User: Which surface of 4-oxalocrotonate tautomerase does this nanobody cover?

Target: MPLTVIATQGIFTPENEKKVVPELSALMLRLHGLAGNKFMTPVVIGHLNLVSPDLIFSGGTQVSAVFIEWKVPSFGFSSQQILNDYVKEATDIVVQLSNSTLSRKNVFVNVVHAVDGSWGIHGKAYNNVELIEAVKADVAY

Starting nanobody: QVQLVESGGALVQPGGSLRLSCAASGFTVSFYAMRWYRQAPGKEREWVAGMISFGGITSYEDSVKGRFTISRDDARNTVYLQMNSLKPEDTAVYYCNVYGPGEYWGQGTQVTVSS

Predicted starting complex, target first:
């Protein structure tokens, strides 16, 4: 389940840059009830992309910003409640990691759902039923 | 401080129904896997049911599948176990459990299925 973060270079300290993906990934796992899930934890993979301050725009105006994109199965982020909670807490995380220099209104979050059967993991294309069964194997304990 | 408080245990006749409640405080129930366990006298505690928010996943022990339903009310921060078609072998203390903010258990609620 890829997490892509795009951010204006310089809004995070080098130390805090290393925390962005781990904290946003942990939030996704917690909100879905997947904290510690042995299948999902390693497949929640992500990267931080830093962009020159001169190359990020809002309506044609240069801004400092953070973009957070998830690619997940159609049952990931599938309720308005979990989306609202994630957007709120993810925004808090990146603002805090910017030492509050990032404006909350310049944090953007979106979710992209994969079509059923198109999720490639460990060399296998999982469909939604297969993904659910893989995750479910750890719920029992 | 994390707390789980079970309620709704009662004496019921075979074939009857009960709904157990697990009121949670100190964490949000939708963040973690929530589980029901039970322990009959002289037996080890056994897992009964679990749920997570991801994909609406629920899972049940074979002997209760089709009779028991786990659910939650996020506004009340409460987890439920609806138990239908109850049998004498369902007699036990039922415990709510969470593992993620740490490992926490409720005090248990007694369910007795007897004629």
């Amino acid at each position: 389940m890829p997490l892509t973060v795009i951010a204006t270079q310089g809004i995070f300290t080098p130390e805090n840059e290393k925390k962005v993906v781990p904290e946003l990934s942990a939030l996704m796992l917690r909100l879905h009830g997947l904290a510690g899930n042995k299948f999902m934890t390693p497949v929640v993979i992500g990267h931080l992309n830093l962009v020159s301050p001169d190359l990020i725009f809002s309506g044609g105006t240069q801004v400092s910003a953070v973009f957070i994109e998830w690619k997940v199965p159609s049952f990931g982020f599938s309720s308005q409640q979990i989306l609202n909670d994630y957007v709120k807490e993810a925004t808090d995380i990146v603002v805090q990691l910017s030492n509050s220099t990032l404006s909350r209104k310049n944090v953007f979050v979106n979710v992209v759902h994969a079509v059923d059967g198109s999720w490639g993991i460990h060399g296998k294309a999982y469909n939604n039923v297969e993904l659910i069964e893989a995750v479910k194997a750890d719920v029992a304990y | 401080q994390v707390q789980l408080v079970e309620s709704g245990g009662a004496l019921v006749q075979p074939g009857g129904s009960l709904r157990l409640s697990c009121a949670a405080s100190g964490f949000t129930v939708s963040f973690y896997a929530m589980r029901w366990y039970r322990q009959a006298p002289g037996k080890e505690r056994e897992w009964v049911a679990g749920m997570i928010s991801f994909g609406g996943i629920t899972s049940y022990e074979d002997s209760v599948k089709g009779r028991f339903t786990i659910s939650r009310d996020d506004a009340r921060n409460t987890v439920y176990l609806q138990m239908n078609s109850l049998k004498p072998e369902d007699t036990a203390v039922y415990y709510c459990n969470v593992y993620g903010p740490g490992e926490y258990w409720g005090q248990g609620t007694q369910v007795t299925v007897s004629s």

Reply: It covers a helix end and loop around target Arg30 to Ala35, nearby Phe75, and the C-terminal stretch from Ile132 onward, mostly using CDR1 and CDR2. Numbering is sequential along each chain, not an antibody scheme. All structures and binding outcomes here are computed, with no measurements behind them.

User: Call the best design so far the template. Can I order the nanobody with glycine in place of Ser30 and tyrosine in place of Phe54 without losing binding?

Reply: No, binding likely drops, and the candidate has no reliable pose. Ser30 in CDR1 only grazes the target, but Phe54 in CDR2 nestles among target His32, Leu34, Phe75 and Val135. A hydroxyl may suit that greasy spot poorly, though glycine could also loosen CDR1.

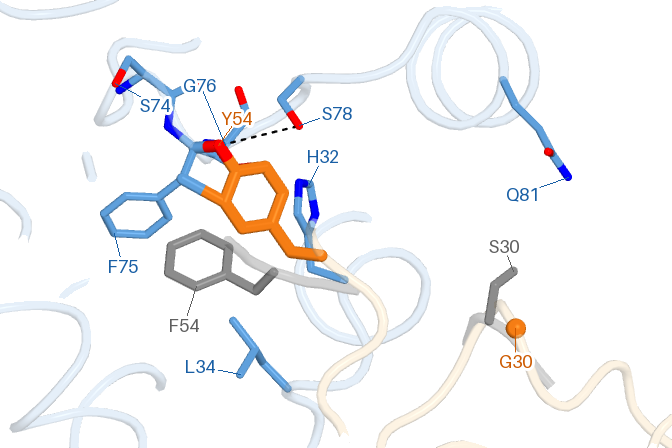
Tyrosine for Phe54 and glycine for Ser30, with target His32, Leu34 and Phe75; old side chains are gray, new ones orange and target residues blue. Each close-up shows one of several predicted models, with close polar atoms joined by dashes; a bond that most other predictions lack is treated as absent in the text.

User: Would phenylalanine in place of Gly55, with serine in place of Tyr99, help or hurt?

Reply: Help greatly, by prediction, so this becomes the template. Neither old residue makes steady contact. Phe55 in CDR2 now lies against target Phe75 and Ile132, while Ser99 in CDR3 brushes Ala35. Covering that hydrophobic patch plausibly outweighs losses elsewhere, including Phe54's backbone hydrogen bond to target His32, but neither mutation is tested alone.

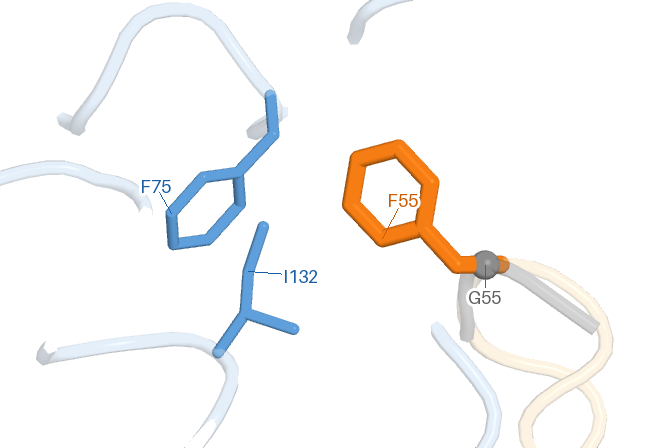
Phenylalanine for Gly55 beside target Phe75 and Ile132, with the old binder overlaid on the new pose.

User: Characterise the effect of valine in place of Ala33.

Reply: Strongly unfavourable: predicted binding suffers and no dependable pose emerges. Ala33 in CDR1 has no steady target contact, so lost contacts don't explain it. Perhaps a branched side chain doesn't fit this template's arrangement.

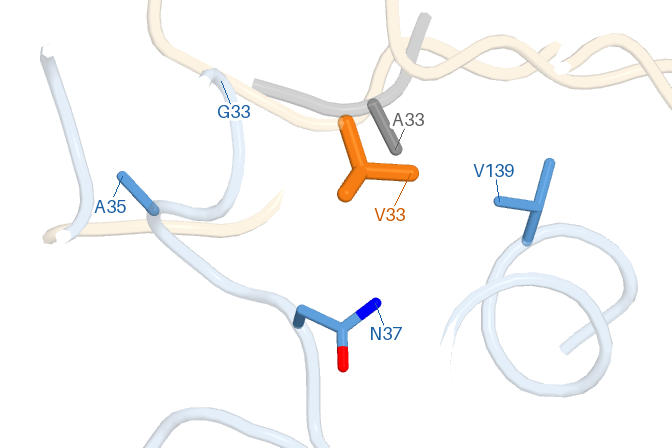
Valine for Ala33, with target Gly33, Ala35, Asn37 and Val139.

User: Does glycine in place of Ser53 make a better binder?

Reply: No, a much worse one in the prediction, with no settled pose. Ser53 in CDR2 only skims target His32 and Gly33, which hardly explains so large a drop. Added flexibility may be costly in this setting.

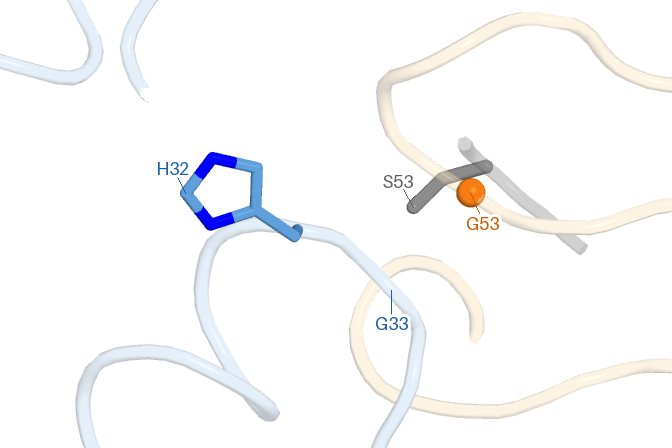
Glycine for Ser53, near target His32 and Gly33.

User: Can I safely order serine in place of Ile52?

Reply: No, binding likely drops sharply, and the pose becomes uncertain. Ile52 in CDR2 rests against target Val139. This template may depend on that hydrophobic contact, which a small polar side chain would struggle to supply.

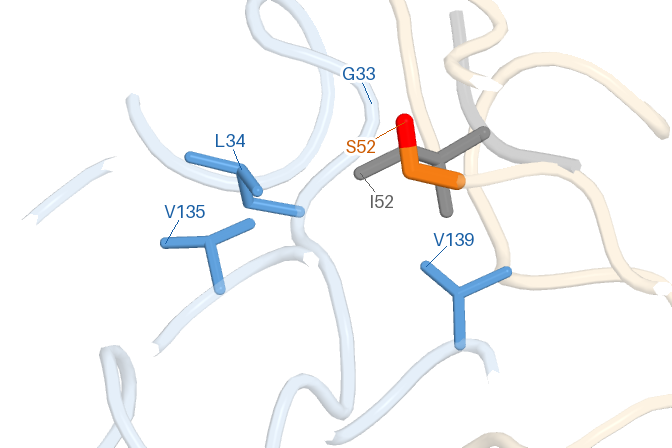
Serine for Ile52, overlaid on the earlier pose, with target Leu34, Val135 and Val139.

User: Would alanine in place of Ile52 help or hurt?

Reply: Hurt badly, the prediction says, again without a trustworthy pose. Alanine is nonpolar yet fares like serine, suggesting that this template needs enough bulk to reach target Val139.

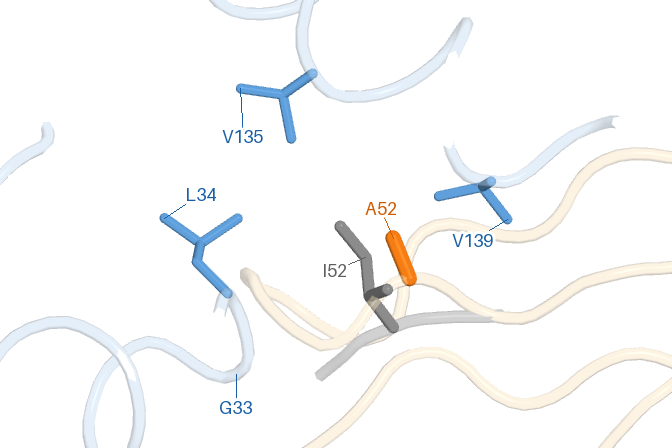
Alanine for Ile52, overlaid on the earlier pose, with target Leu34, Val135 and Val139.

User: Characterise valine in place of Ile52 together with leucine in place of Phe54.

Reply: Unfavourable: modelled binding suffers. Val52 still reaches target Val139, and binder Ile57 regains contact with target Ile132. Leu54 keeps target Leu34 and Phe75 but loses His32 and Val135. The missing ring is a plausible cause, although valine may contribute.

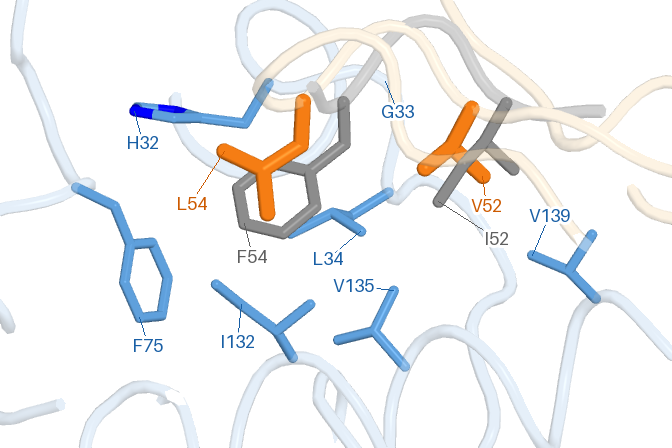
Leucine for Phe54 and valine for Ile52, with target His32, Leu34, Phe75, Val135 and Val139.

User: Do tyrosine in place of Ser30 and valine in place of Phe54 make a better binder?

Reply: No, a worse one, as modelled, and it docks differently. Tyr30 loses serine's light touch on target Arg30 and Gly33. Val54 gives up all of phenylalanine's packing and merely grazes target Ser78. Valine may be too short to anchor CDR2, though the mutations can't be separated.

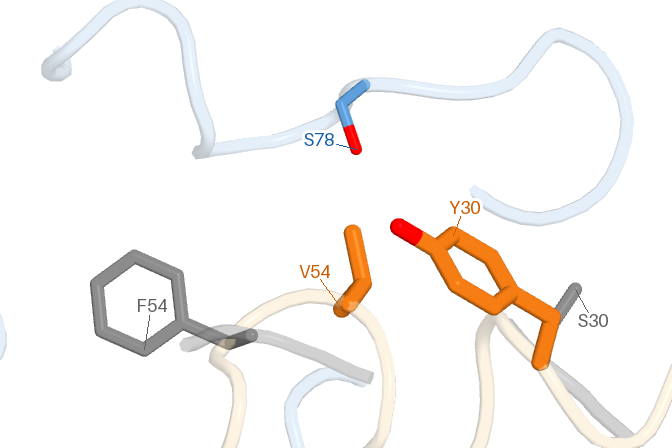
Valine for Phe54 and tyrosine for Ser30, with target Ser78 and the old binder overlaid on the new pose.

User: Can I order serine in place of Ile52, glycine in place of Ser53 and aspartate in place of Pro101 without losing binding?

Reply: No, expect a steep drop, with no credible pose. Pro101 in CDR3 has no steady target contact. The other mutations, which remove side chains touching target Val139, His32 and Gly33, each hurt this template alone, and this combination doesn't rescue them.

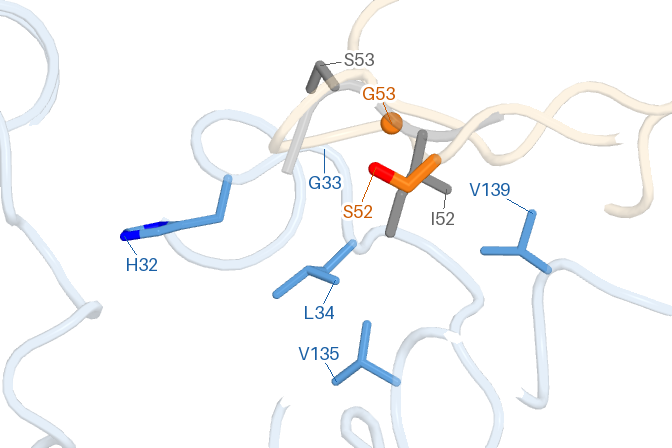
Serine for Ile52 and glycine for Ser53, overlaid on the earlier pose, with target His32, Gly33 and Val139.

User: Would valine in place of Ala33, glycine in place of Ser53 and aspartate in place of Pro101 help or hurt?

Reply: Help, according to the prediction, and all three enter the template. The pose shifts. Val33 makes a backbone hydrogen bond with target Ala35 and packs against Gly36 and Asn37, while Gly53 bonds backbone to backbone with target Gly33. Asp101, like the proline, makes no steady contact.

Binder Arg35 trades hydrogen bonds to the backbone of target Asp138 and Val139 for one to Gly36, landing near the like-charged Lys38. Binder Trp47 leaves target Ala140, and Ile52 now meets target Val135. Valine and glycine each hurt alone, so the gain seems to need the combination, perhaps because it seats the binder closer along the target loop.

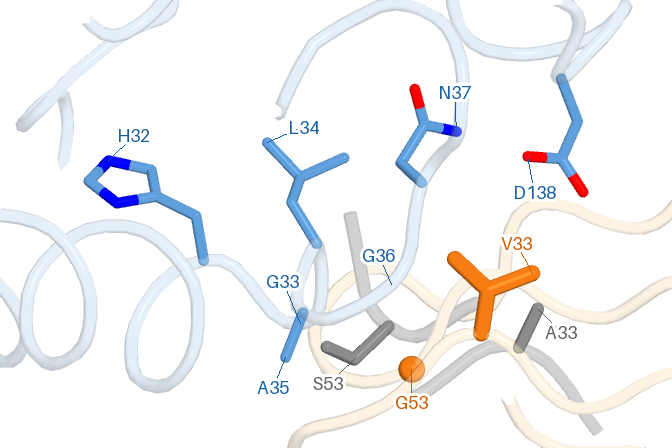
Valine for Ala33 and glycine for Ser53, with the target loop from Gly33 to Asn37.

User: Characterise valine in place of Phe31 plus tyrosine in place of Gly53.

Reply: Very unfavourable: computed binding suffers and no clear pose remains. Phe31 in CDR1 leans on target Arg30 and makes a backbone hydrogen bond with Ala35. Valine offers less packing surface, and tyrosine could crowd the close approach of Gly53 to target Gly33. Either might be responsible.

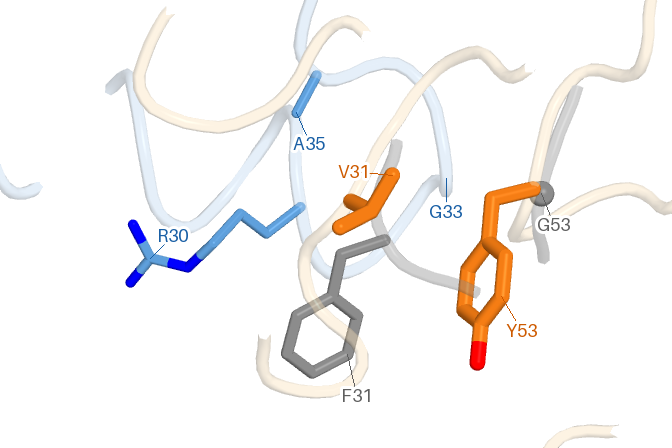
Valine for Phe31 and tyrosine for Gly53, overlaid on the earlier pose, with target Arg30, Gly33 and Ala35.

User: Does isoleucine in place of Val29 make a better binder?

Reply: No, it's predicted to be worse. Neither residue at this CDR1 position steadily touches the target, and binder Tyr37 even gains a hydrogen bond to target Lys38. The contacts don't account for the decline.

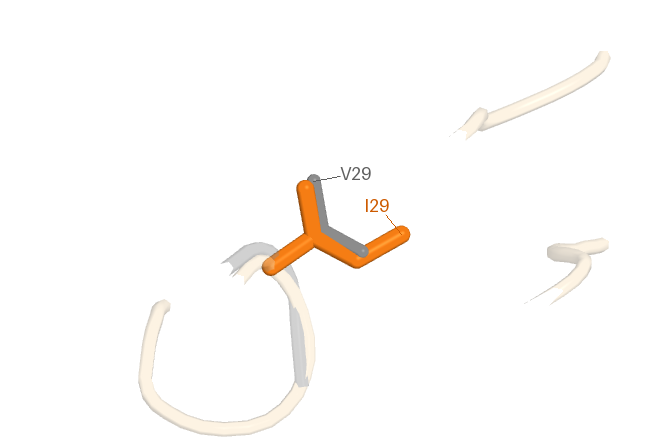
Isoleucine for Val29, with no target residue close enough to draw.

User: Can I safely order lysine in place of Phe31 and glutamine in place of Arg35?

Reply: No, binding likely falls a long way, with no convincing pose. Lysine would replace the ring against target Arg30 with a like charge. Glutamine would ease repulsion from target Lys38, but forfeit the salt bridge that binder Arg35 makes with target Asp138. Both costs are plausible, and neither is isolated.

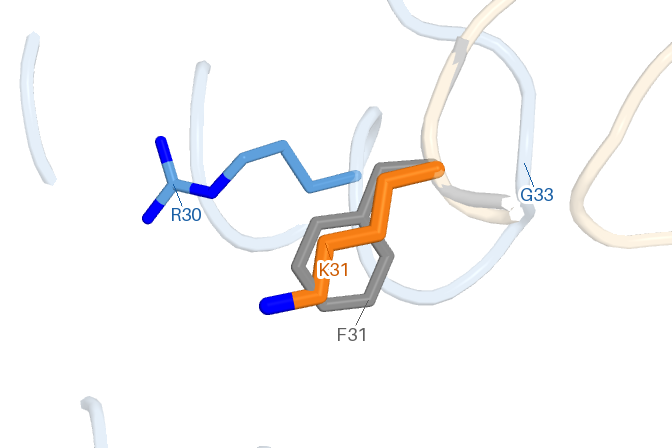
Lysine for Phe31, overlaid on the earlier pose, with target Arg30 and Gly33.

User: Would serine in place of Ile52 help or hurt on the current template?

Reply: Help, the prediction now says, and it is carried forward. Ile52 packs against target Val135 here, rather than Val139. Ser52 only brushes target Gly33 and Leu34, while binder Phe54 picks up the Val135 contact. The shifted pose apparently no longer needs isoleucine's bulk, and removing it may let the ring settle in.

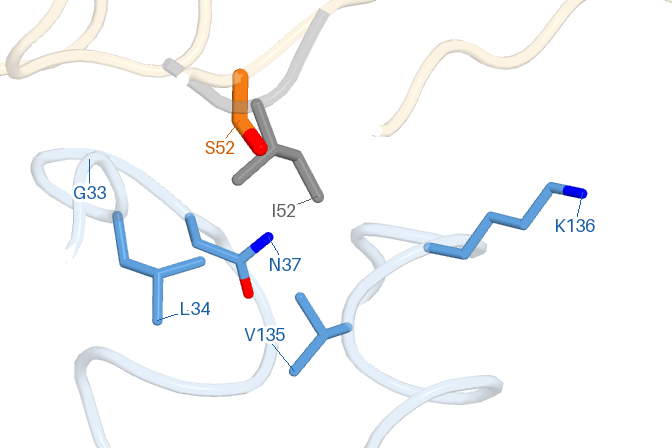
Serine for Ile52, with target Gly33, Leu34 and Val135.

User: Characterise asparagine in place of Phe31, phenylalanine in place of Val33 and lysine in place of Ser99.

Reply: Highly unfavourable: predicted binding suffers and the pose is unresolved. Asparagine removes the ring that meets target Arg30. Val33 and Ser99 both sit against target Gly36, where larger side chains may not fit. The blame can't be assigned to one mutation.

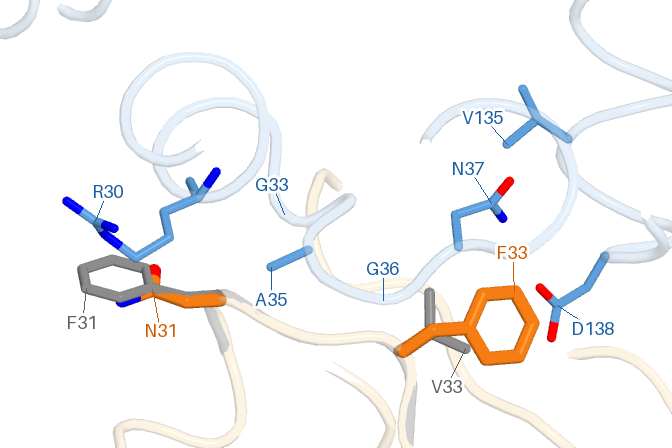
Phenylalanine for Val33 and asparagine for Phe31, overlaid on the earlier pose, with target Arg30, Ala35, Gly36 and Asn37.

User: Do histidine in place of Tyr32, isoleucine in place of Gly53 and valine in place of Phe55 make a better binder?

Reply: No, a far worse one by prediction, lacking any firm pose. Tyr32 in CDR1 covers target Ala35 and Phe55 covers target Phe75, and both replacements are smaller. Isoleucine could also obstruct the backbone bond to target Gly33. Any of these might contribute.

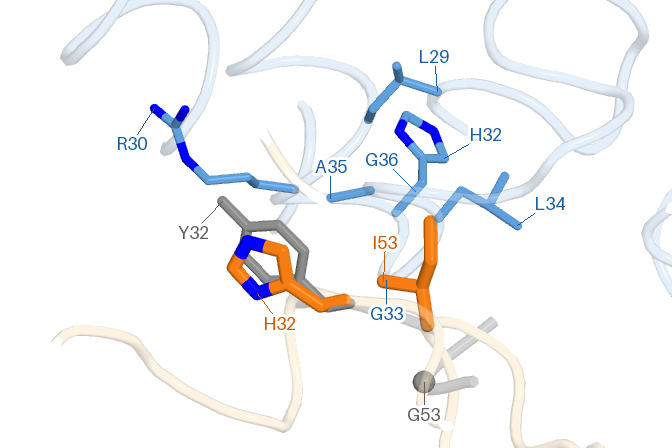
Histidine for Tyr32 and isoleucine for Gly53, overlaid on the earlier pose, with target Gly33, Leu34 and Ala35.

User: Which design is best overall?

Reply: The template carrying Val33, Ser52, Gly53, Phe55, Ser99 and Asp101. It has a confidently modelled interface and is predicted to bind far better than the start.

Final nanobody: QVQLVESGGALVQPGGSLRLSCAASGFTVSFYVMRWYRQAPGKEREWVAGMSGFFGITSYEDSVKGRFTISRDDARNTVYLQMNSLKPEDTAVYYCNVSGDGEYWGQGTQVTVSS

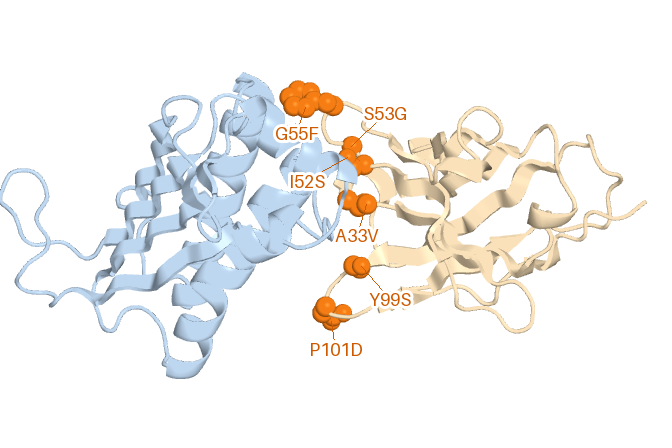
The final complex, with the target pale blue, the binder pale orange and side chains that differ from the start as orange spheres.

User: What does this target want from a binder?

Reply: The predictions favour aromatic cover for its hydrophobic patch: binder Phe54 against target His32, Leu34, Phe75 and Val135, with Phe55 also on Phe75. They favour backbone pairing along target Gly33 to Ala35, supplied by binder Phe31, Val33 and Gly53, with compact side chains at binder positions 33, 52, 53 and 99.

Around that core, the binder's Phe31 ring meets target Arg30, Tyr32 covers Ala35, Arg35 pairs with Asp138, and Ile57 and Ser59 rest on Lys136.

The predictions argue against replacing Phe31 or Phe54, or adding bulk beside the target loop, though that evidence comes from combined mutations. They also disfavour moving mutations between poses unchecked: Val33, Gly53 and Ser52 each hurt alone in the earlier template, yet all belong to the best design.